Designing a minibinder against a terminase small subunit

An arginine projecting from a helix, beside a tryptophan, marked this site on the terminase small subunit from unclassified Caudoviricetes. All structures and binding outcomes here were computed from models of the complex, not measured.

Target sequence: MKIHSTVENARKRRATYAKRMHDLVAAASSEGVLKTGVRIYEQMAETRWKIDAIDYVLAGFEDGVDAGAFLAVLAGVRRDLIAKGAHPTGGMRAEPDAYWHELGKMERDMQLAEKEAQNTLRKEQVSESLRG

Starting 66-residue binder: PPDYSGLSDDEIFDRFVDLLIAGDYPALTEDLLRAYFAYSARRHGFPEKDVDEHTRRFLAVVARLQ

In silico complex, binder last:
């Protein structure tokens, strides 16, 4: 079964992150004080890492995808990041953790979409059984 | 030093934003970052002496993105 909603949701988040990047750059331009500006360009980097995660995962997909294939891509991306030393840091570095958190959002969204698709199929099978 | 005087302040801003969104990290050079933060210092009133520090800190962020 093809799962369209997870791909659409990730694309919507990417558009939100792109808008946030614009707003963060504008905010950095409007601040006149170095003391408050450090957090803003760290937030830019966090936002960029979230966009990277989406772009990397979605690079071979169009509309709709088999859940197993999508989850295999996510597992592959995690393995590649670990091999490059880009480990989750448990909050010690916000940027790698932002990437890993976005991978988790896509995975959880696909798992929920798959569960809903299975529940719909089960209801259809029950309805057909009651008829016969 | 590279000549960014051929770009308006808005063009420097837009170029910086577009490169960040696209993830074109090689194009996010130190010279572009200095031009952006020099623009920001002029427009928004933080001291120009801080341009180098902002540039250095964000350049470290760019290096982590590569």
């Amino acid at each position: 079964m093809k799962i369209h909603s997870t791909v659409e949701n990730a694309r919507k988040r990417r558009a939100t992150y792109a808008k946030r990047m614009h707003d963060l750059v504008a905010a950095a331009s409007s601040e006149g004080v170095l003391k408050t500006g450090v957090r803003i360009y760290e937030q830019m980097a966090e936002t960029r890492w979230k966009i990277d995660a989406i772009d990397y995962v979605l690079a071979g997909f169009e509309d709709g995808v088999d859940a197993g294939a999508f989850l295999a891509v996510l597992a592959g991306v995690r393995r590649d990041l670990i091999a490059k030393g880009a480990h989750p840091t448990g909050g010690m570095r916000a940027e790698p953790d932002a990437y890993w958190h976005e991978l988790g959002k896509m995975e959880r969204d696909m798992q929920l979409a798959e569960k809903e698709a299975q529940n719909t199929l089960r209801k259809e099978q029950v309805s057909e059984s009651l008829r016969g | 030093p590279p000549d960014y005087s051929g770009l308006s302040d808005d063009e420097i801003f837009d170029r910086f934003v577009d490169l960040l969104i696209a993830g074109d990290y090689p194009a996010l050079t130190e010279d572009l970052l200095r031009a952006y933060f020099a623009y920001s210092a002029r427009r928004h009133g933080f001291p120009e002496k801080d341009v180098d520090e902002h540039t250095r800190r964000f350049l470290a962020v760019v290096a982590r993105l590569q």

Every swap was made in the binder, on the best design so far.

1. Phenylalanine 16 to serine left an about equally good predicted binder and was not kept. The ring's contact with target Val25 disappeared, while binder Phe58 reached that valine and binder Tyr36 settled against target Ser29, possibly compensating.

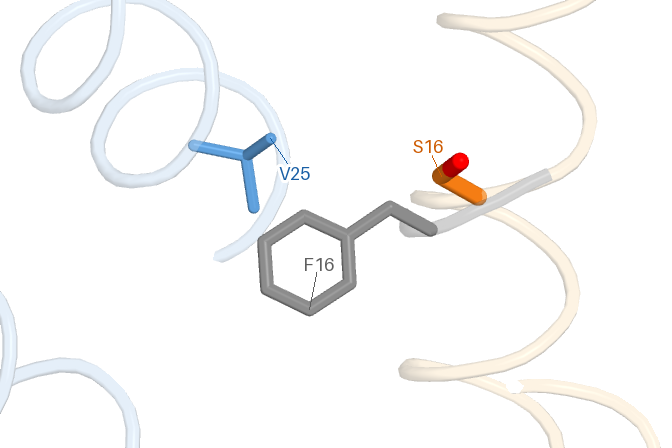
Phenylalanine 16 to serine beside target Val25, with the old side chain gray, the new one orange and the target blue. The close-ups each come from a single predicted structure, whose polar contacts are dashed; the description keeps to bonds found in a majority of the models.

2. With leucine 20 to aspartate, predicted affinity fell. This first-helix leucine had rested against target Met21 and made a backbone hydrogen bond to target Arg48. The mutant could not be placed reliably, perhaps because a charge was costly beside methionine.

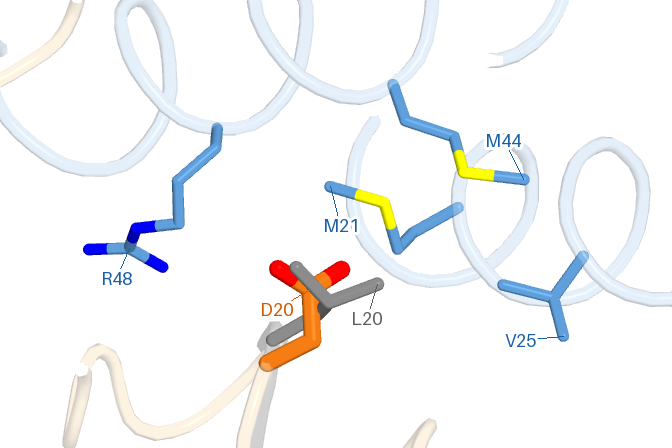
Leucine 20 to aspartate, laid onto the earlier pose, near target Met21 and Arg48.

3. The binder bearing valine 61 to leucine outperformed the start in the predictions and became the best design so far. The longer third-helix side chain kept its contact with target Ala45 and added target Tyr41, probably filling nonpolar space more fully.

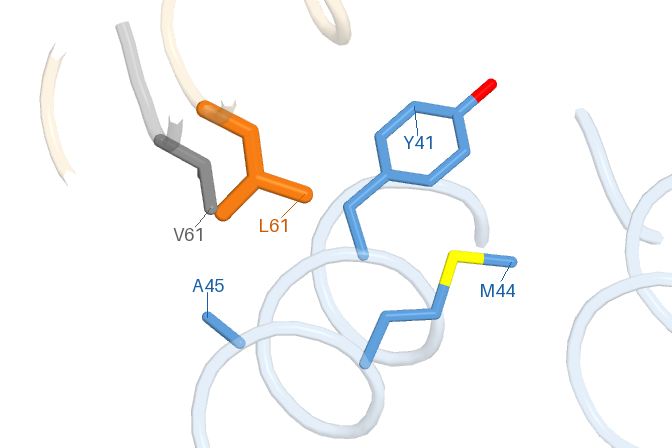
Valine 61 to leucine with target Tyr41, Met44 and Ala45.

4. When valine 17 to glutamine, isoleucine 21 to valine and arginine 64 to asparagine were applied, predicted binding weakened greatly. Binder Val17 had touched target His22 and Val25, Ile21 had covered target Ala18 and Met21, and Arg64 had formed a salt bridge with target Glu42. No dependable pose emerged, and lost packing or lost charge pairing could have been responsible.

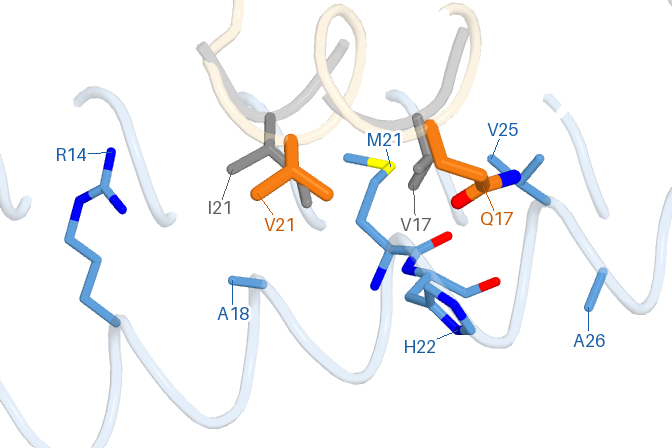
Valine 17 to glutamine and isoleucine 21 to valine, overlaid on the earlier pose, with target Ala18, Met21, His22 and Val25.

5. With tyrosine 36 to glutamate, the modelled binder appeared to bind far less tightly. The second-helix tyrosine had lain against target Val25 and hydrogen-bonded to its backbone. Glutamate offered neither a ring nor a hydroxyl donor, which may explain the mutant's uncertain placement.

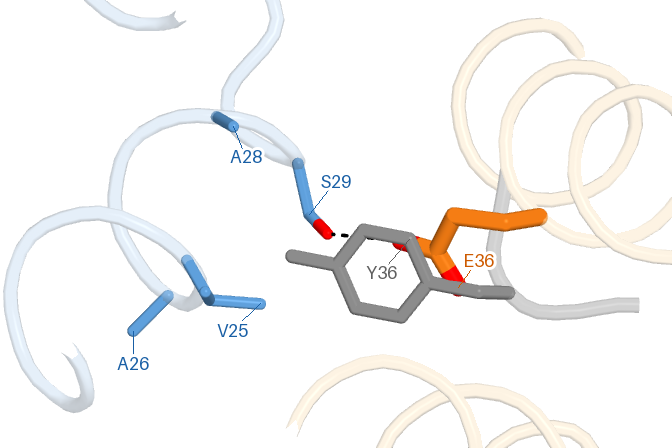
Tyrosine 36 to glutamate near target Val25 and Ser29.

6. Histidine 54 to lysine with leucine 61 to alanine seemed to hurt predicted binding. The histidine had touched target Leu34 and hydrogen-bonded to target Tyr41, while the leucine had covered target Tyr41 and Ala45. Shortening position 61 plausibly removed useful packing, but the pose was unreliable and neither swap was tested alone.

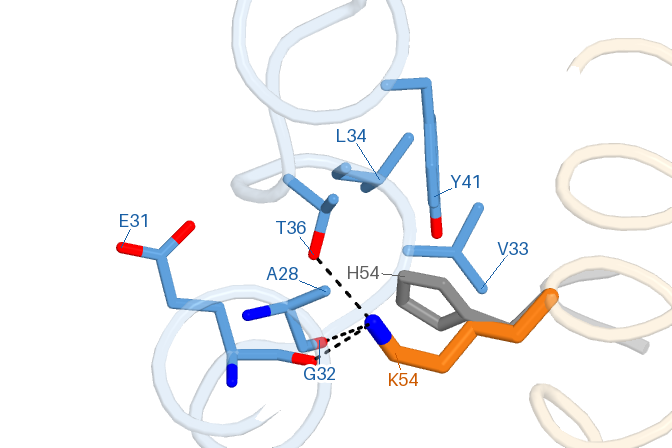
Histidine 54 to lysine near target Glu31, Leu34 and Tyr41.

7. Glycine 23 to glutamate left a far weaker predicted binder. This loop glycine had only grazed target Arg48, so its contacts did not explain the loss of a credible pose. The loop may have needed a backbone shape that glycine adopts more easily.

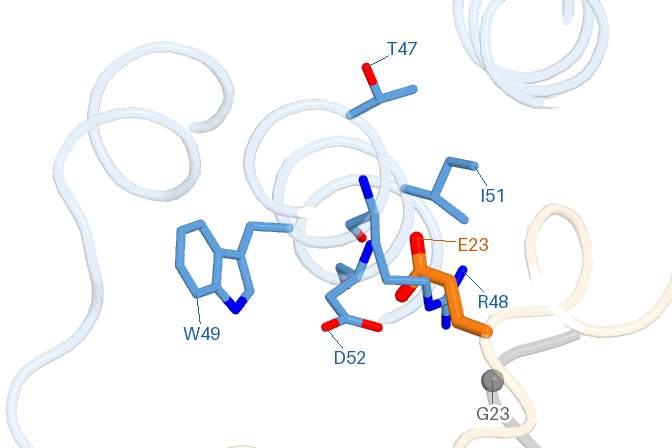
Glycine 23 to glutamate, set on the earlier pose, near target Arg48 and Asp52.

8. With histidine 44 to phenylalanine and phenylalanine 46 to leucine, computed affinity dropped. Binder His44 had contacted target Ser29 and Ser30, hydrogen-bonding to the former's backbone, and Phe46 had leaned on target Leu34. Phenylalanine's side chain could not supply that bond, although either swap might have unsettled the pose.

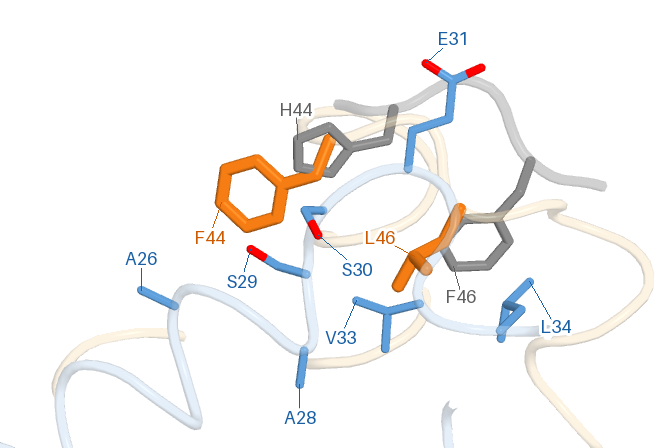
Histidine 44 to phenylalanine and phenylalanine 46 to leucine, on the earlier pose, with target Ser29, Ser30 and Leu34.

9. The binder bearing phenylalanine 16 to serine, now alongside Leu61, outperformed the best design so far in the predictions and replaced it. Again position 16 released target Val25 and binder Phe58 picked it up. Binder Phe37 shifted from target Tyr41 to Ser29, and binder Arg64 gained a salt bridge with target Glu95. Since this swap had been neutral earlier, its benefit probably depended on the surrounding interface.

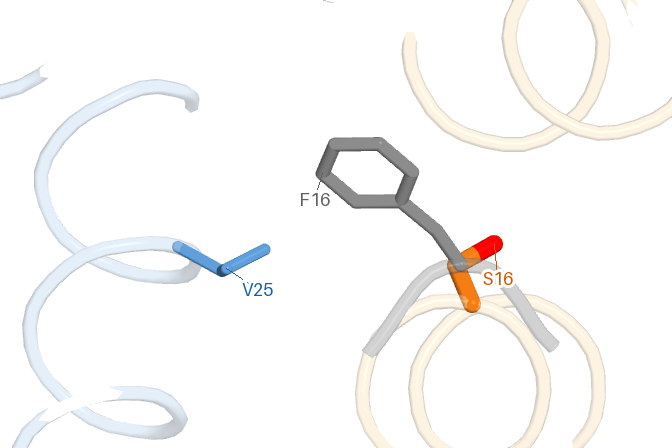
Phenylalanine 16 to serine next to target Val25.

10. When valine 17 to isoleucine, leucine 20 to asparagine and tyrosine 25 to asparagine were applied, modelled binding weakened sharply. The original residues had supplied packing against target Met21, His22 and Val25, plus hydrogen bonds to target Arg48. The mutant had no trustworthy pose. Polarity at position 20 was a suspect, as with aspartate, but was not isolated.

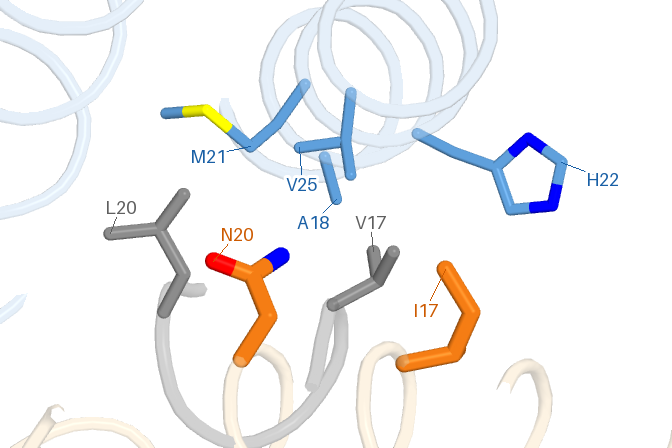
Leucine 20 to asparagine and valine 17 to isoleucine, superimposed on the earlier pose, with target Met21, His22 and Val25.

11. With valine 17 to phenylalanine, the binder appeared to bind much less tightly in the model. Valine had fitted against target His22 and Val25. No convincing pose remained, suggesting too little room for a ring against this target helix.

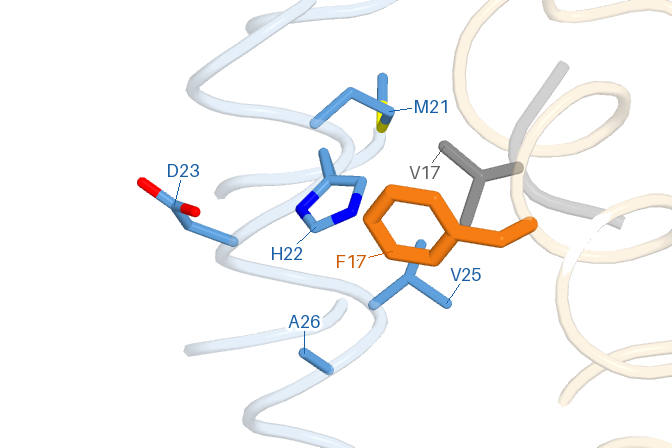
Valine 17 to phenylalanine, laid onto the earlier pose, beside target His22 and Val25.

12. Leucine 20 to phenylalanine, tyrosine 36 to phenylalanine and serine 40 to asparagine together seemed to hurt predicted binding badly. Binder Leu20 had met target Met21, while binder Tyr36 and Ser40 had both hydrogen-bonded to target Ser29. Added bulk or missing hydroxyls could account for the poorly defined complex.

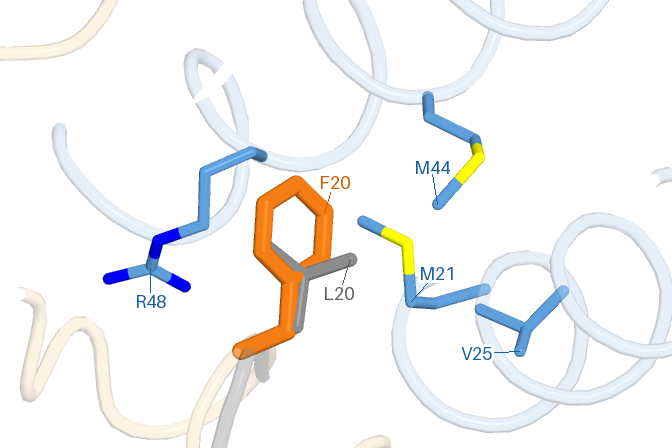
Leucine 20 to phenylalanine among target Met21, Val25, Met44 and Arg48.

13. Serine 16 to methionine with histidine 54 to lysine left a stronger predicted binder, and both were carried forward. Methionine only brushed target Val25. Where histidine had rested on target Val33, lysine hydrogen-bonded to the backbone of target Ala28 and Glu31, its amine apparently suiting carbonyls exposed where the helix ended. Neither swap could take sole credit, but the result pointed toward alanine 61 as the liability in the sixth mutant.

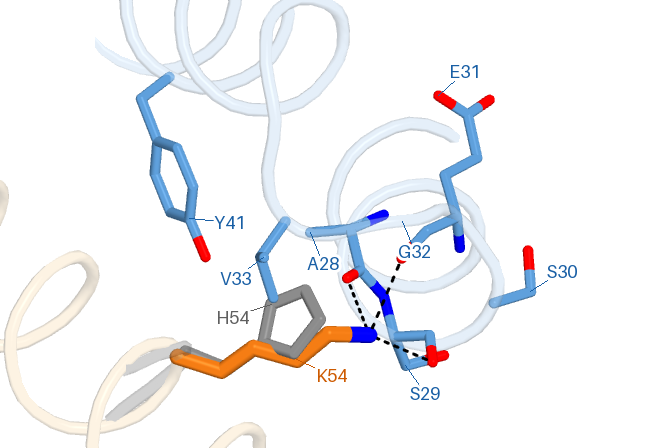
Histidine 54 to lysine with target Ala28, Glu31 and Val33.

14. With proline 1 to methionine, phenylalanine 37 to glutamine and leucine 65 to methionine, predicted affinity rose, and all three were kept. Position 1 made no lasting contact either way. Position 37 traded packing against target Ser29 for a hydrogen bond to target Tyr41, and position 65 retained target Ala45 and Arg48 but released Trp49. Hydrogen bonds also returned between binder Ile21 and target Arg48 and between binder Tyr36 and target Val25, while others lapsed, including that of binder Lys54 to target Ala28. The glutamine bond was one plausible contributor.

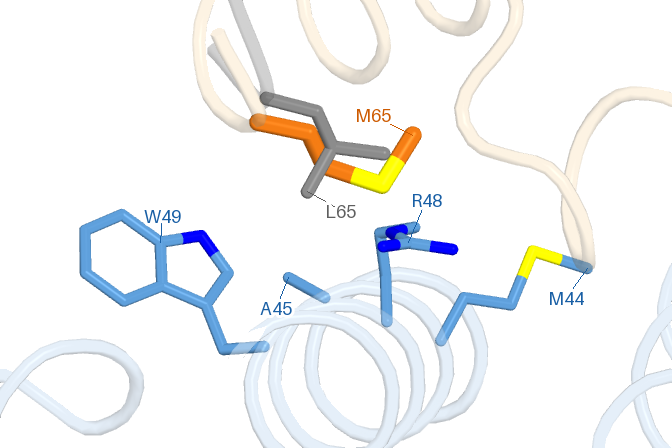
Leucine 65 to methionine beside target Ala45, Arg48 and Trp49.

15. The binder bearing phenylalanine 13 to leucine, alanine 22 to methionine and arginine 64 to asparagine greatly underperformed the best design so far in the predictions. Binder Phe13 had spanned target His22, Val25 and Ala26, Ala22 had scarcely reached target Arg48, and Arg64 had paired with target Glu42 and Glu95. The mutant's placement was doubtful, conceivably through loss of the ring or the salt bridges.

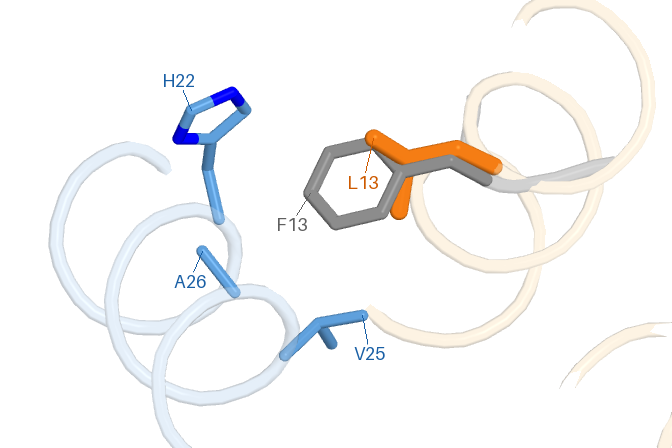
Phenylalanine 13 to leucine, overlaid on the earlier pose, with target His22, Val25 and Ala26.

16. When isoleucine 21 to threonine, lysine 54 to leucine and phenylalanine 58 to leucine were applied, binding was predicted to weaken severely. Binder Ile21 had covered target Ala18 and Met21, Lys54 had bonded to the backbone of target Glu31, and Phe58 had pressed against target Tyr41 and Met44. Disturbing three patches at once probably explained why no reliable pose was found.

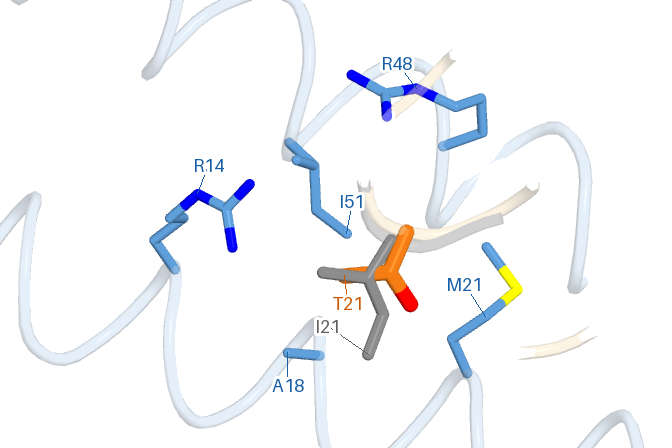
Isoleucine 21 to threonine near target Ala18, Met21 and Arg48.

The fourteenth mutant was the best overall, with a confidently modelled interface and far better predicted binding than the start. It carried Met1, Met16, Gln37, Lys54, Leu61 and Met65.

Final sequence: MPDYSGLSDDEIFDRMVDLLIAGDYPALTEDLLRAYQAYSARRHGFPEKDVDEKTRRFLALVARMQ

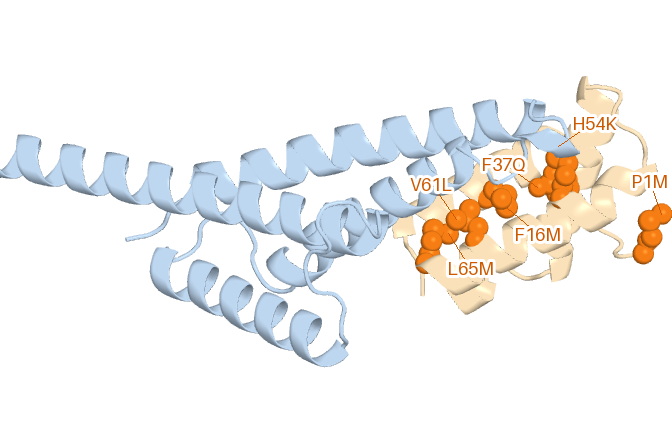
The whole final complex, with the target pale blue, the binder pale orange and side chains differing from the start as orange spheres.

The predictions favored a binder with two nonpolar patches. Its Phe13, Val17, Leu20 and Ile21 covered the target helix from Ala18 to Ala26, while its Phe58, Leu61 and Met65 covered target Tyr41, Met44, Ala45 and Arg48. Position 17 suited a compact side chain, position 20 an aliphatic one, and position 61 leucine over valine.

Around those patches, the favored design used polar partners: binder Tyr36, Ser40 and His44 at target Ser29, Gln37 at target Tyr41, and Tyr25 at target Arg48. Its long, positive Lys54 and Arg57 reached the target backbone between Glu31 and Thr36, and its Arg64 paired with target Glu42 and Glu95. The predictions argued against a ring at binder position 17 and acidic residues at 20, 23 or 36. Less certainly, because those swaps came in groups, they also disfavored shrinking the nonpolar anchors or removing the binder's Arg64.